Target, an addiction module component from Niabella (possibly a single domain of it): MENNRNNERIVSLQLSNDEAIVLLEWLINFNQEEHSGLFEDQSEKRALWNLEALLEKNVTEILNPDYLEILAKARERLRDDA

Starting nanobody: QVQLQESGGGLVQAGGSLRLSCAASGTLSGLRYIGWYRQAPGKEREFVATIFRYGATNYADSVKGRFTISRDNAKNTVYLQMNSLKPEDTAVYYCAVVLNNPIIPDALDVYWGQGTQVTVSS

Co-folded model of the target and the binder:
């Protein structure tokens, strides 16, 4: 029997592989620093931490010995031209 | 500045279990992840399992369901619980810590332990 209290609504989003790689790299660095005055509520920090964790489970490129090259190429493909 | 000491390796019969430990000394500022890798004779070092700063984990397909990585932040220690061991798990197991380089953008500092031998007899 299904328990409605335990059935949290799931929102599914799709990112390209390049978007996921670049976003993960940014989150890893962003979440390691204090950002006084940036957040209105601590729940915003929790959401970003949870997003980082989700990306870490799905973006295996971060574990690749050639990760920095992979990242550089992903950035190049996504970057708007100057 | 980061030193890693692995322990817990040894000889075990197929189907058995071992628990590896990796104790890190020093400050892990800029930590990205801590992981276990292994290298069998005549083969390249391969990824086994990793745990990220906020607790997310990832496993090589060959060990999923059998190995579990965990971390004790109070002790700066990462564990690899290895169950249902097979002869093909025989390897030297290495702990690695990957940090952001504090000075150079887009650079990583990787620290490796000395390795611990795991031998699984049939």
């Amino acid at each position: 029997m299904e328990n409605n209290r335990n059935n949290e609504r799931i929102v599914s989003l799709q990112l390209s592989n390049d978007e996921a790689i670049v976003l993960l790299e940014w989150l890893i660095n962003f979440n390691q620093e204090e950002h006084s005055g940036l957040f209105e509520d601590q729940s915003e920090k929790r959401a970003l931490w949870n997003l980082e964790a989700l990306l870490e489970k799905n973006v295996t490129e971060i574990l690749n010995p050639d990760y920095l090259e992979i990242l550089a190429k992903a950035r190049e493909r996504l970057r708007d031209d100057a | 500045q980061v030193q890693l000491q692995e322990s817990g390796g040894g000889l075990v019969q197929a189907g058995g279990s071992l628990r590896l430990s990796c104790a890190a000394s020093g400050t892990l500022s800029g930590l990205r992840y801590i992981g276990w890798y292994r290298q069998a004779p005549g083969k390249e070092r391969e990824f086994v399992a990793t745990i990220f700063r906020y607790g997310a984990t990832n496993y090589a397909d060959s060990v999923k369901g059998r190995f579990t990585i965990s971390r004790d932040n109070a002790k700066n220690t990462v564990y690899l619980q290895m169950n249902s061991l097979k002869p093909e798990d025989t390897a030297v197991y290495y702990c690695a810590v990957v940090l952001n380089n504090p000075i150079i953008p887009d650079a990583l500092d990787v620290y490796w332990g000395q390795g611990t031998q795991v031998t699984v007899s049939s």

The site was a helical surface with polar and hydrophobic parts. Target Ile62, Leu63 and Leu68 offered hydrophobic contact, with binder Tyr33, Phe47 and Thr50 gathered around Leu63. CDR2 lay along the target stretch from Glu52 to Lys57, while CDR1 and CDR3 reached the stretch from Glu25 to Gln32. Binder Asp106 formed a salt bridge with target Arg75.

Residues are numbered sequentially along each chain, not by an antibody scheme. All structures and outcomes here were computed predictions, not laboratory measurements.

## Variant 1: Phe52Met

Binder Phe52, in CDR2, rested against target Glu56 and Ile62. With methionine there, the variant ranked lower than the starting design. It could not be placed confidently on the target, so its contacts were unknown, but a flexible chain may have replaced the flat ring poorly.

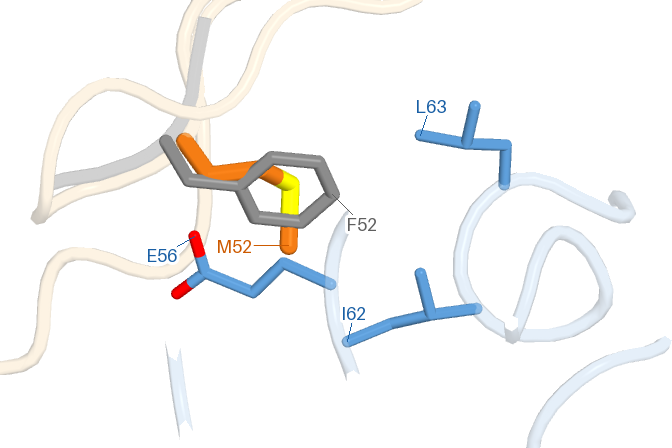
Phe52Met near target Glu56, Ile62 and Leu63, with the old side chain in gray, the new one in orange and target residues in blue. In every panel, a dashed line is a polar contact in that particular model; only those that persist from model to model count as bonds in the text.

## Variant 2: Phe52Trp

Tryptophan enlarged the same ring beside target Glu56 and Ile62. Predicted affinity was lower, and no reliable binding geometry emerged. Aromatic character alone was apparently not enough, perhaps because the larger ring did not fit the space.

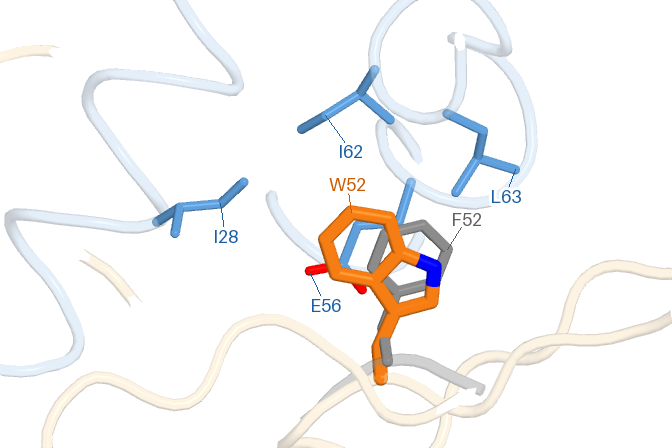
Phe52Trp with target Ile28, Glu56, Ile62 and Leu63.

## Variant 3: Arg32Phe

In CDR1, Arg32 made a salt bridge with target Glu25 and lay against Ile28. The phenylalanine variant ranked far lower than the starting design, and its placement was uncertain. A ring could in principle cover Ile28 but cannot pair with a carboxylate, so the lost charge was a likely cause.

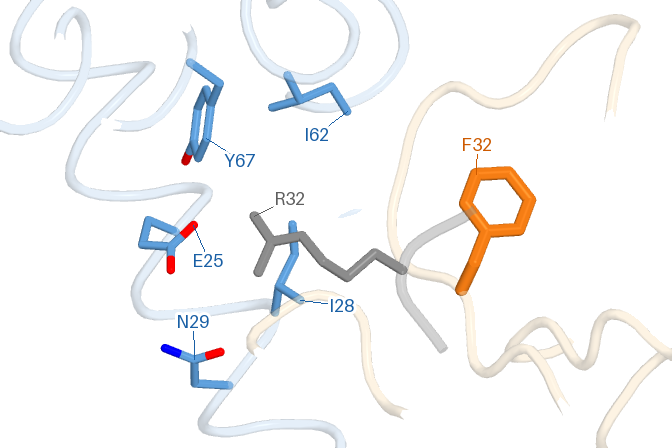
Arg32Phe among target Glu25, Ile28, Asn29, Ile62 and Tyr67.

## Variant 4: Thr57Ala

Binder Thr57, in CDR2, only grazed target Lys57. Trimming it to alanine left predicted affinity about the same, and threonine stayed. Alanine made equally marginal contact, suggesting that this side chain contributed little.

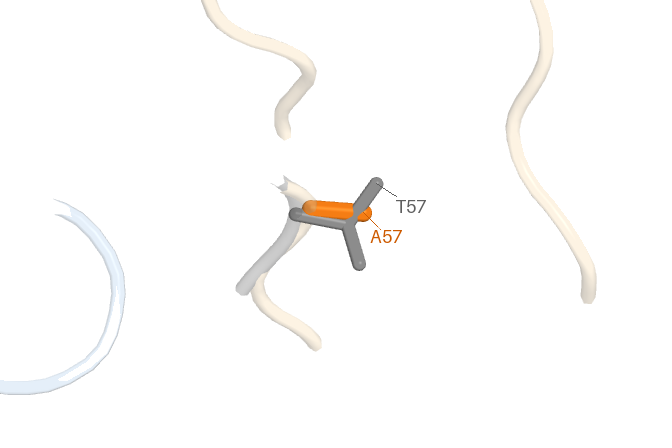
Thr57Ala, with no target residue close enough to be drawn.

## Variant 5: Ala56Thr

Ala56 in CDR2 touched target Ala53, and threonine added a hydroxyl and a methyl group at that position. The variant ranked higher and became the best design so far. Thr56 hydrogen-bonded to target Glu56 and sat against both Glu56 and Lys57. The gain probably came from combining a polar bond with closer packing along the helix.

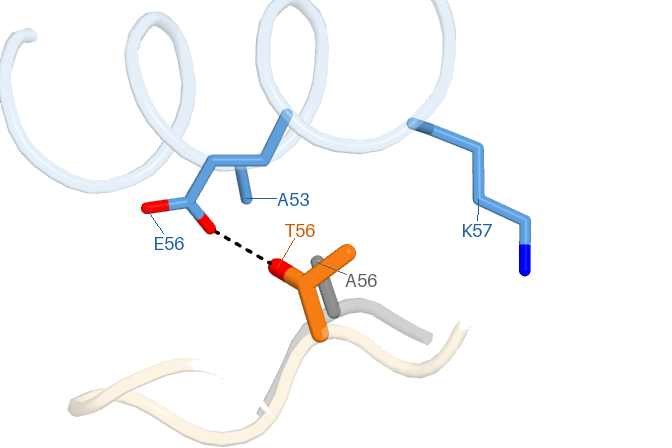
Ala56Thr beside target Ala53, Glu56 and Lys57.

## Variant 6: Thr57Gln

With Ala56Thr carried forward, binder Thr57 had a backbone hydrogen bond to target Lys57. Glutamine in its place ranked about level and was not kept. The bond persisted, as one would expect of a contact that does not use the binder's side chain.

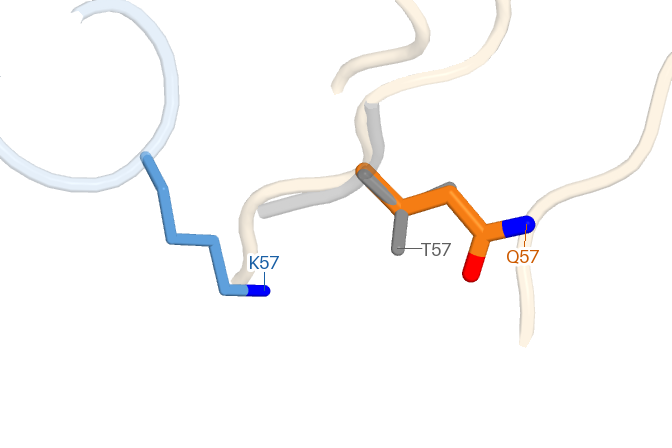
Thr57Gln next to target Lys57.

## Variant 7: Tyr54Trp

Tyr54 in CDR2 hydrogen-bonded to the backbone of target Asn31 and leaned on Glu52. Mutating it to tryptophan made little difference to predicted affinity, so tyrosine remained. Trp54 hydrogen-bonded to target Glu52 instead, which may have been a roughly even trade.

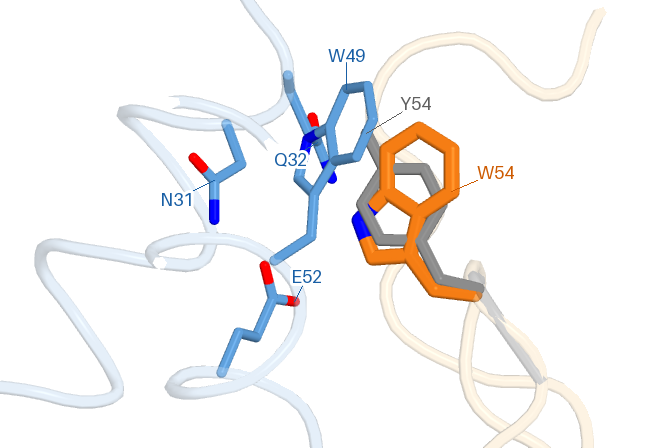
Tyr54Trp with target Asn31, Gln32, Trp49 and Glu52.

## Variant 8: Asn100Ile

Isoleucine replaced Asn100 in CDR3, which hydrogen-bonded to target Asn29 in the best design so far. Predicted affinity was far lower, and the complex had no dependable arrangement. An isoleucine side chain cannot hydrogen-bond, and it probably left the target amide facing a nonpolar group.

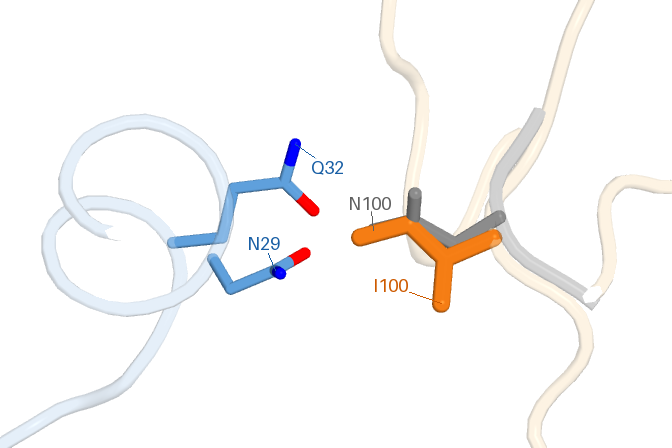
Asn100Ile near target Asn29 and Gln32.

## Variant 9: Phe52Arg

In the design carrying Thr56, binder Phe52 contacted target Glu56, Ile62 and Leu63. Arginine there ranked far lower, with no trustworthy placement. Pairing with Glu56 was conceivable, but losing the ring and putting a charge beside the hydrophobic residues likely cost more than it could offer.

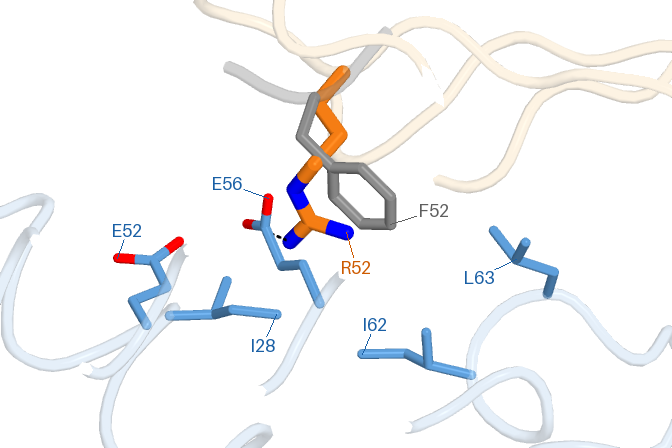
Phe52Arg among target Ile28, Glu52, Glu56, Ile62 and Leu63.

## Variant 10: Tyr54Val

Valine removed the binder Tyr54 ring, which lay on target Glu52, from a position that also hydrogen-bonded to the Asn31 backbone. Predicted affinity was higher, and the mutation joined Ala56Thr in the best design so far.

Val54 nestled against target Glu52 and Ala53, and neighboring binder Arg53 gained a salt bridge with Glu52. A compact side chain may have given the arginine access that tyrosine and tryptophan did not, outweighing the lost hydrogen bond.

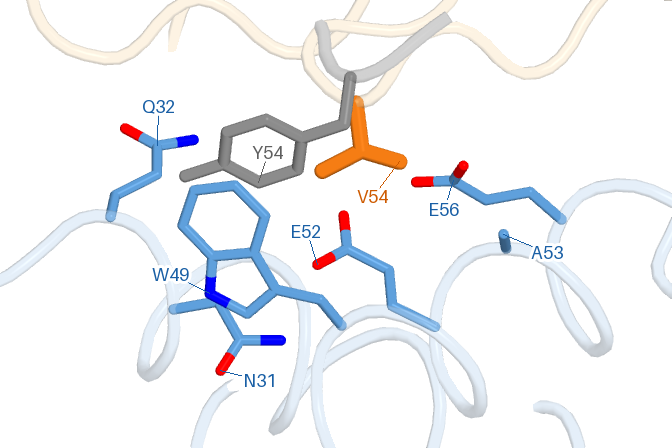
Tyr54Val with target Asn31, Gln32, Trp49, Glu52, Ala53 and Glu56.

## Variant 11: Arg53Ile

Arg53 in CDR2 now lay along target Gln32 and paired with Glu52. Changing it to isoleucine gave a variant that ranked lower. Ile53 had no consistent contact with the target. Binder Asn100 picked up a hydrogen bond to target Gln32, but this apparently did not make up for the arginine's reach and charge.

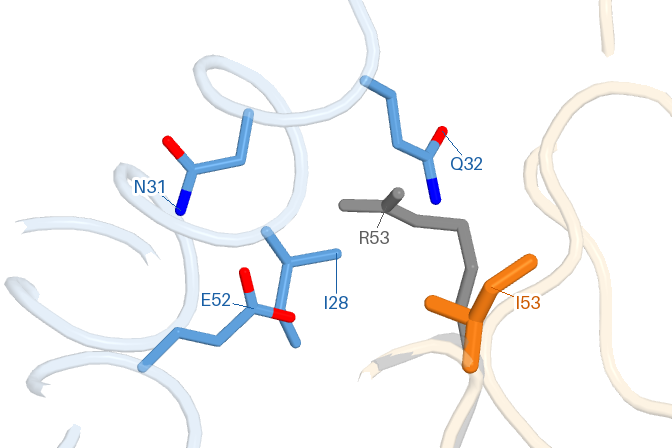
Arg53Ile near target Ile28, Asn31, Gln32 and Glu52.

## Variant 12: Leu108Pro

Leu108 in CDR3 made hydrophobic contact with target Leu68. With proline, predicted affinity was lower than for the best design so far. Pro108 hardly reached Leu68, so lost packing was the simplest explanation, although proline may also have constrained the loop.

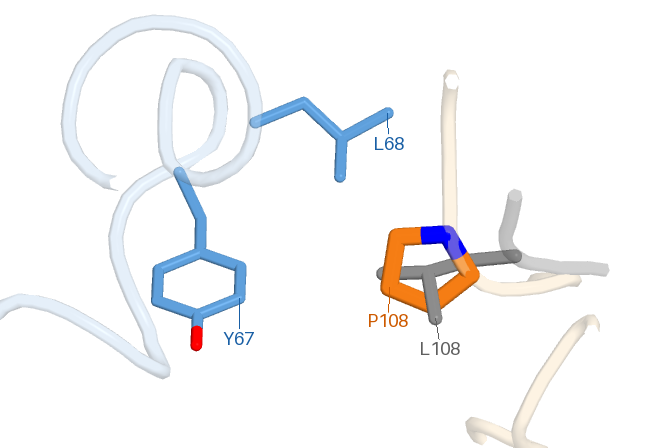
Leu108Pro beside target Tyr67 and Leu68.

## Variant 13: Thr56Asn

Asparagine replaced binder Thr56, which hydrogen-bonded to target Glu56 and fitted against Glu56 and Lys57. This variant ranked far lower. Asn56 instead touched target Ala53 and bonded to its backbone. Alanine had also contacted Ala53 alone, so engaging Glu56 and Lys57 seemed to matter more than simply having a polar group here.

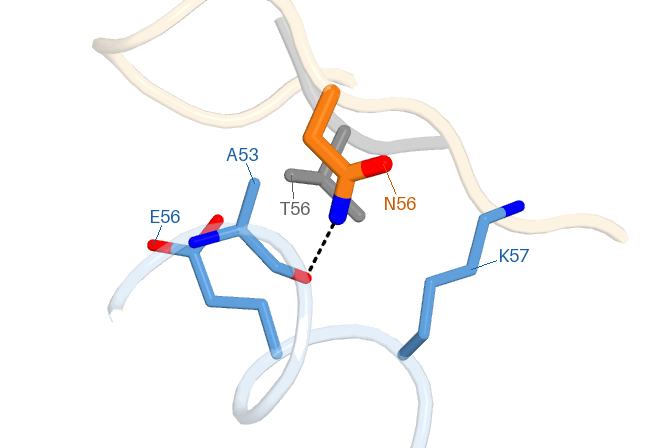
Thr56Asn with target Ala53, Glu56 and Lys57.

## Variant 14: Phe52Leu

Leucine kept binder position 52 hydrophobic while removing the ring that met target Glu56 and Ile62. The result was a far lower predicted affinity and an unresolved binding geometry. Together with methionine, tryptophan and arginine, this pointed to a need for phenylalanine's particular size and flat shape.

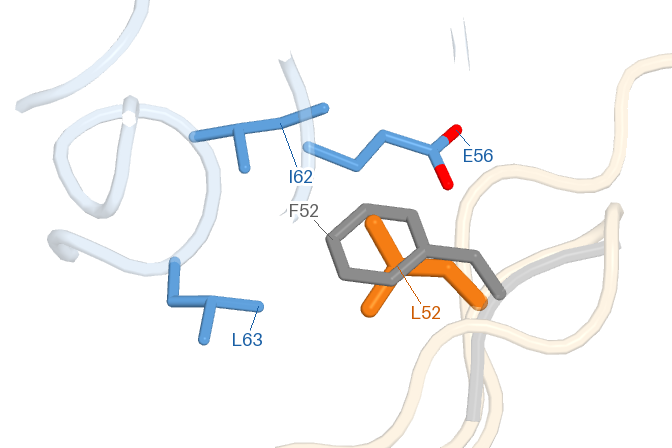
Phe52Leu near target Glu56, Ile62 and Leu63.

## Variant 15: Thr50Val

Thr50 in CDR2 sat against target Leu63, and valine swapped its hydroxyl for a methyl group with little change of shape. The variant ranked higher and became the best design so far, retaining Val54 and Thr56. Val50 still touched Leu63, and binder Asn58 gained contact with target Lys57. A fully nonpolar side chain probably suited the leucine better, though the change at Asn58 may also have helped.

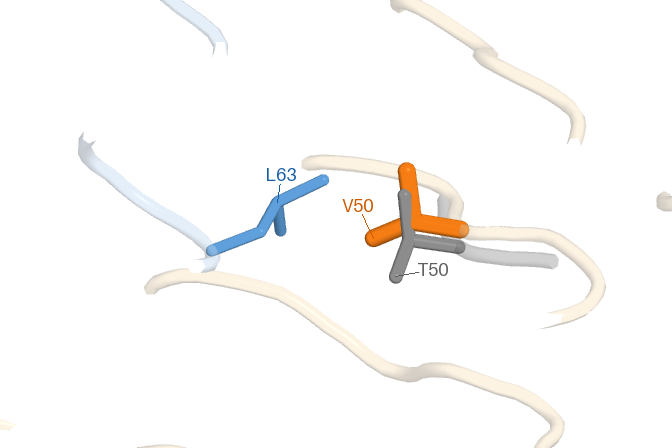
Thr50Val beside target Leu63.

## Variant 16: Arg53Met

Methionine put a long but uncharged chain in place of binder Arg53, which contacted target Gln32 and formed a salt bridge with Glu52. Predicted affinity was lower, so arginine stayed. Like isoleucine, Met53 found no lasting partner on the target, suggesting that the charged tip mattered and that a flexible chain was not enough.

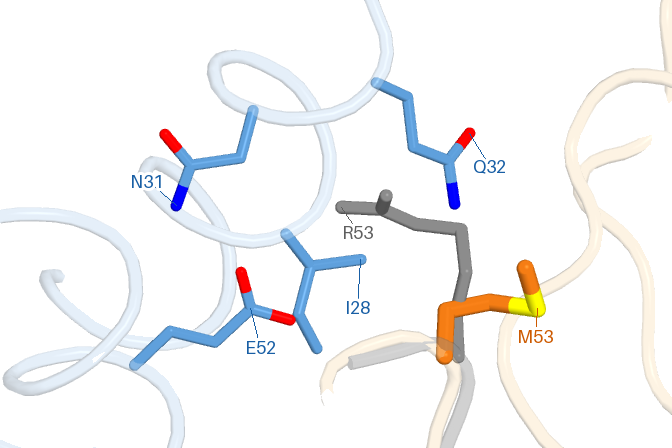
Arg53Met with target Ile28, Asn31, Gln32 and Glu52.

## The resulting design

The best design overall carried Thr50Val, Tyr54Val and Ala56Thr, all in CDR2. It ranked far higher than the starting nanobody, and its interface was predicted with moderate confidence.

Its sequence: QVQLQESGGGLVQAGGSLRLSCAASGTLSGLRYIGWYRQAPGKEREFVAVIFRVGTTNYADSVKGRFTISRDNAKNTVYLQMNSLKPEDTAVYYCAVVLNNPIIPDALDVYWGQGTQVTVSS

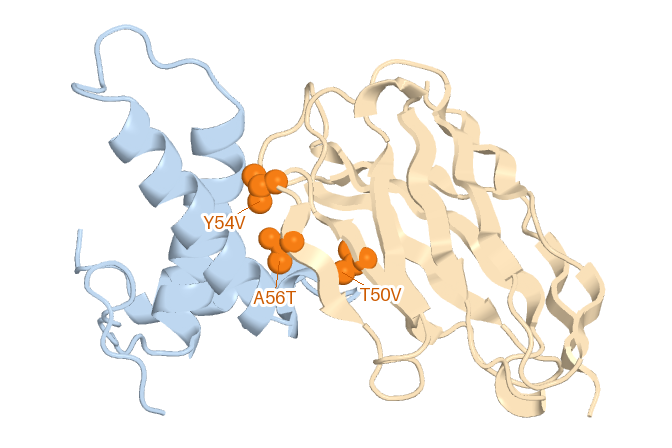
The whole final complex, with the target in pale blue, the binder in pale orange and the side chains that differ from the start as orange spheres.

## What this target wants from a binder

The predictions favored closely fitted nonpolar side chains on the target's hydrophobic residues: binder Phe52 against Ile62, Val50 alongside Tyr33 and Phe47 around Leu63, and Leu108 on Leu68. Along the target helix from Glu52 to Lys57, they favored small branched residues, with valine at binder position 54 and a hydrogen-bonding threonine at 56. Binder position 57 tolerated both alanine and glutamine.

The target's polar residues were best served by matching partners: binder Arg32 for Glu25, Arg53 for Glu52 and Asn100 for Asn29. Binder Asp106 also paired with target Arg75, but like Tyr33 and Phe47 it was never mutated, so its importance was untested.

The changes to avoid, by these predictions, were hydrophobic replacements for binder Arg32, Arg53 or Asn100, asparagine at 56, proline at 108, and replacing Phe52, even with another aromatic or hydrophobic residue.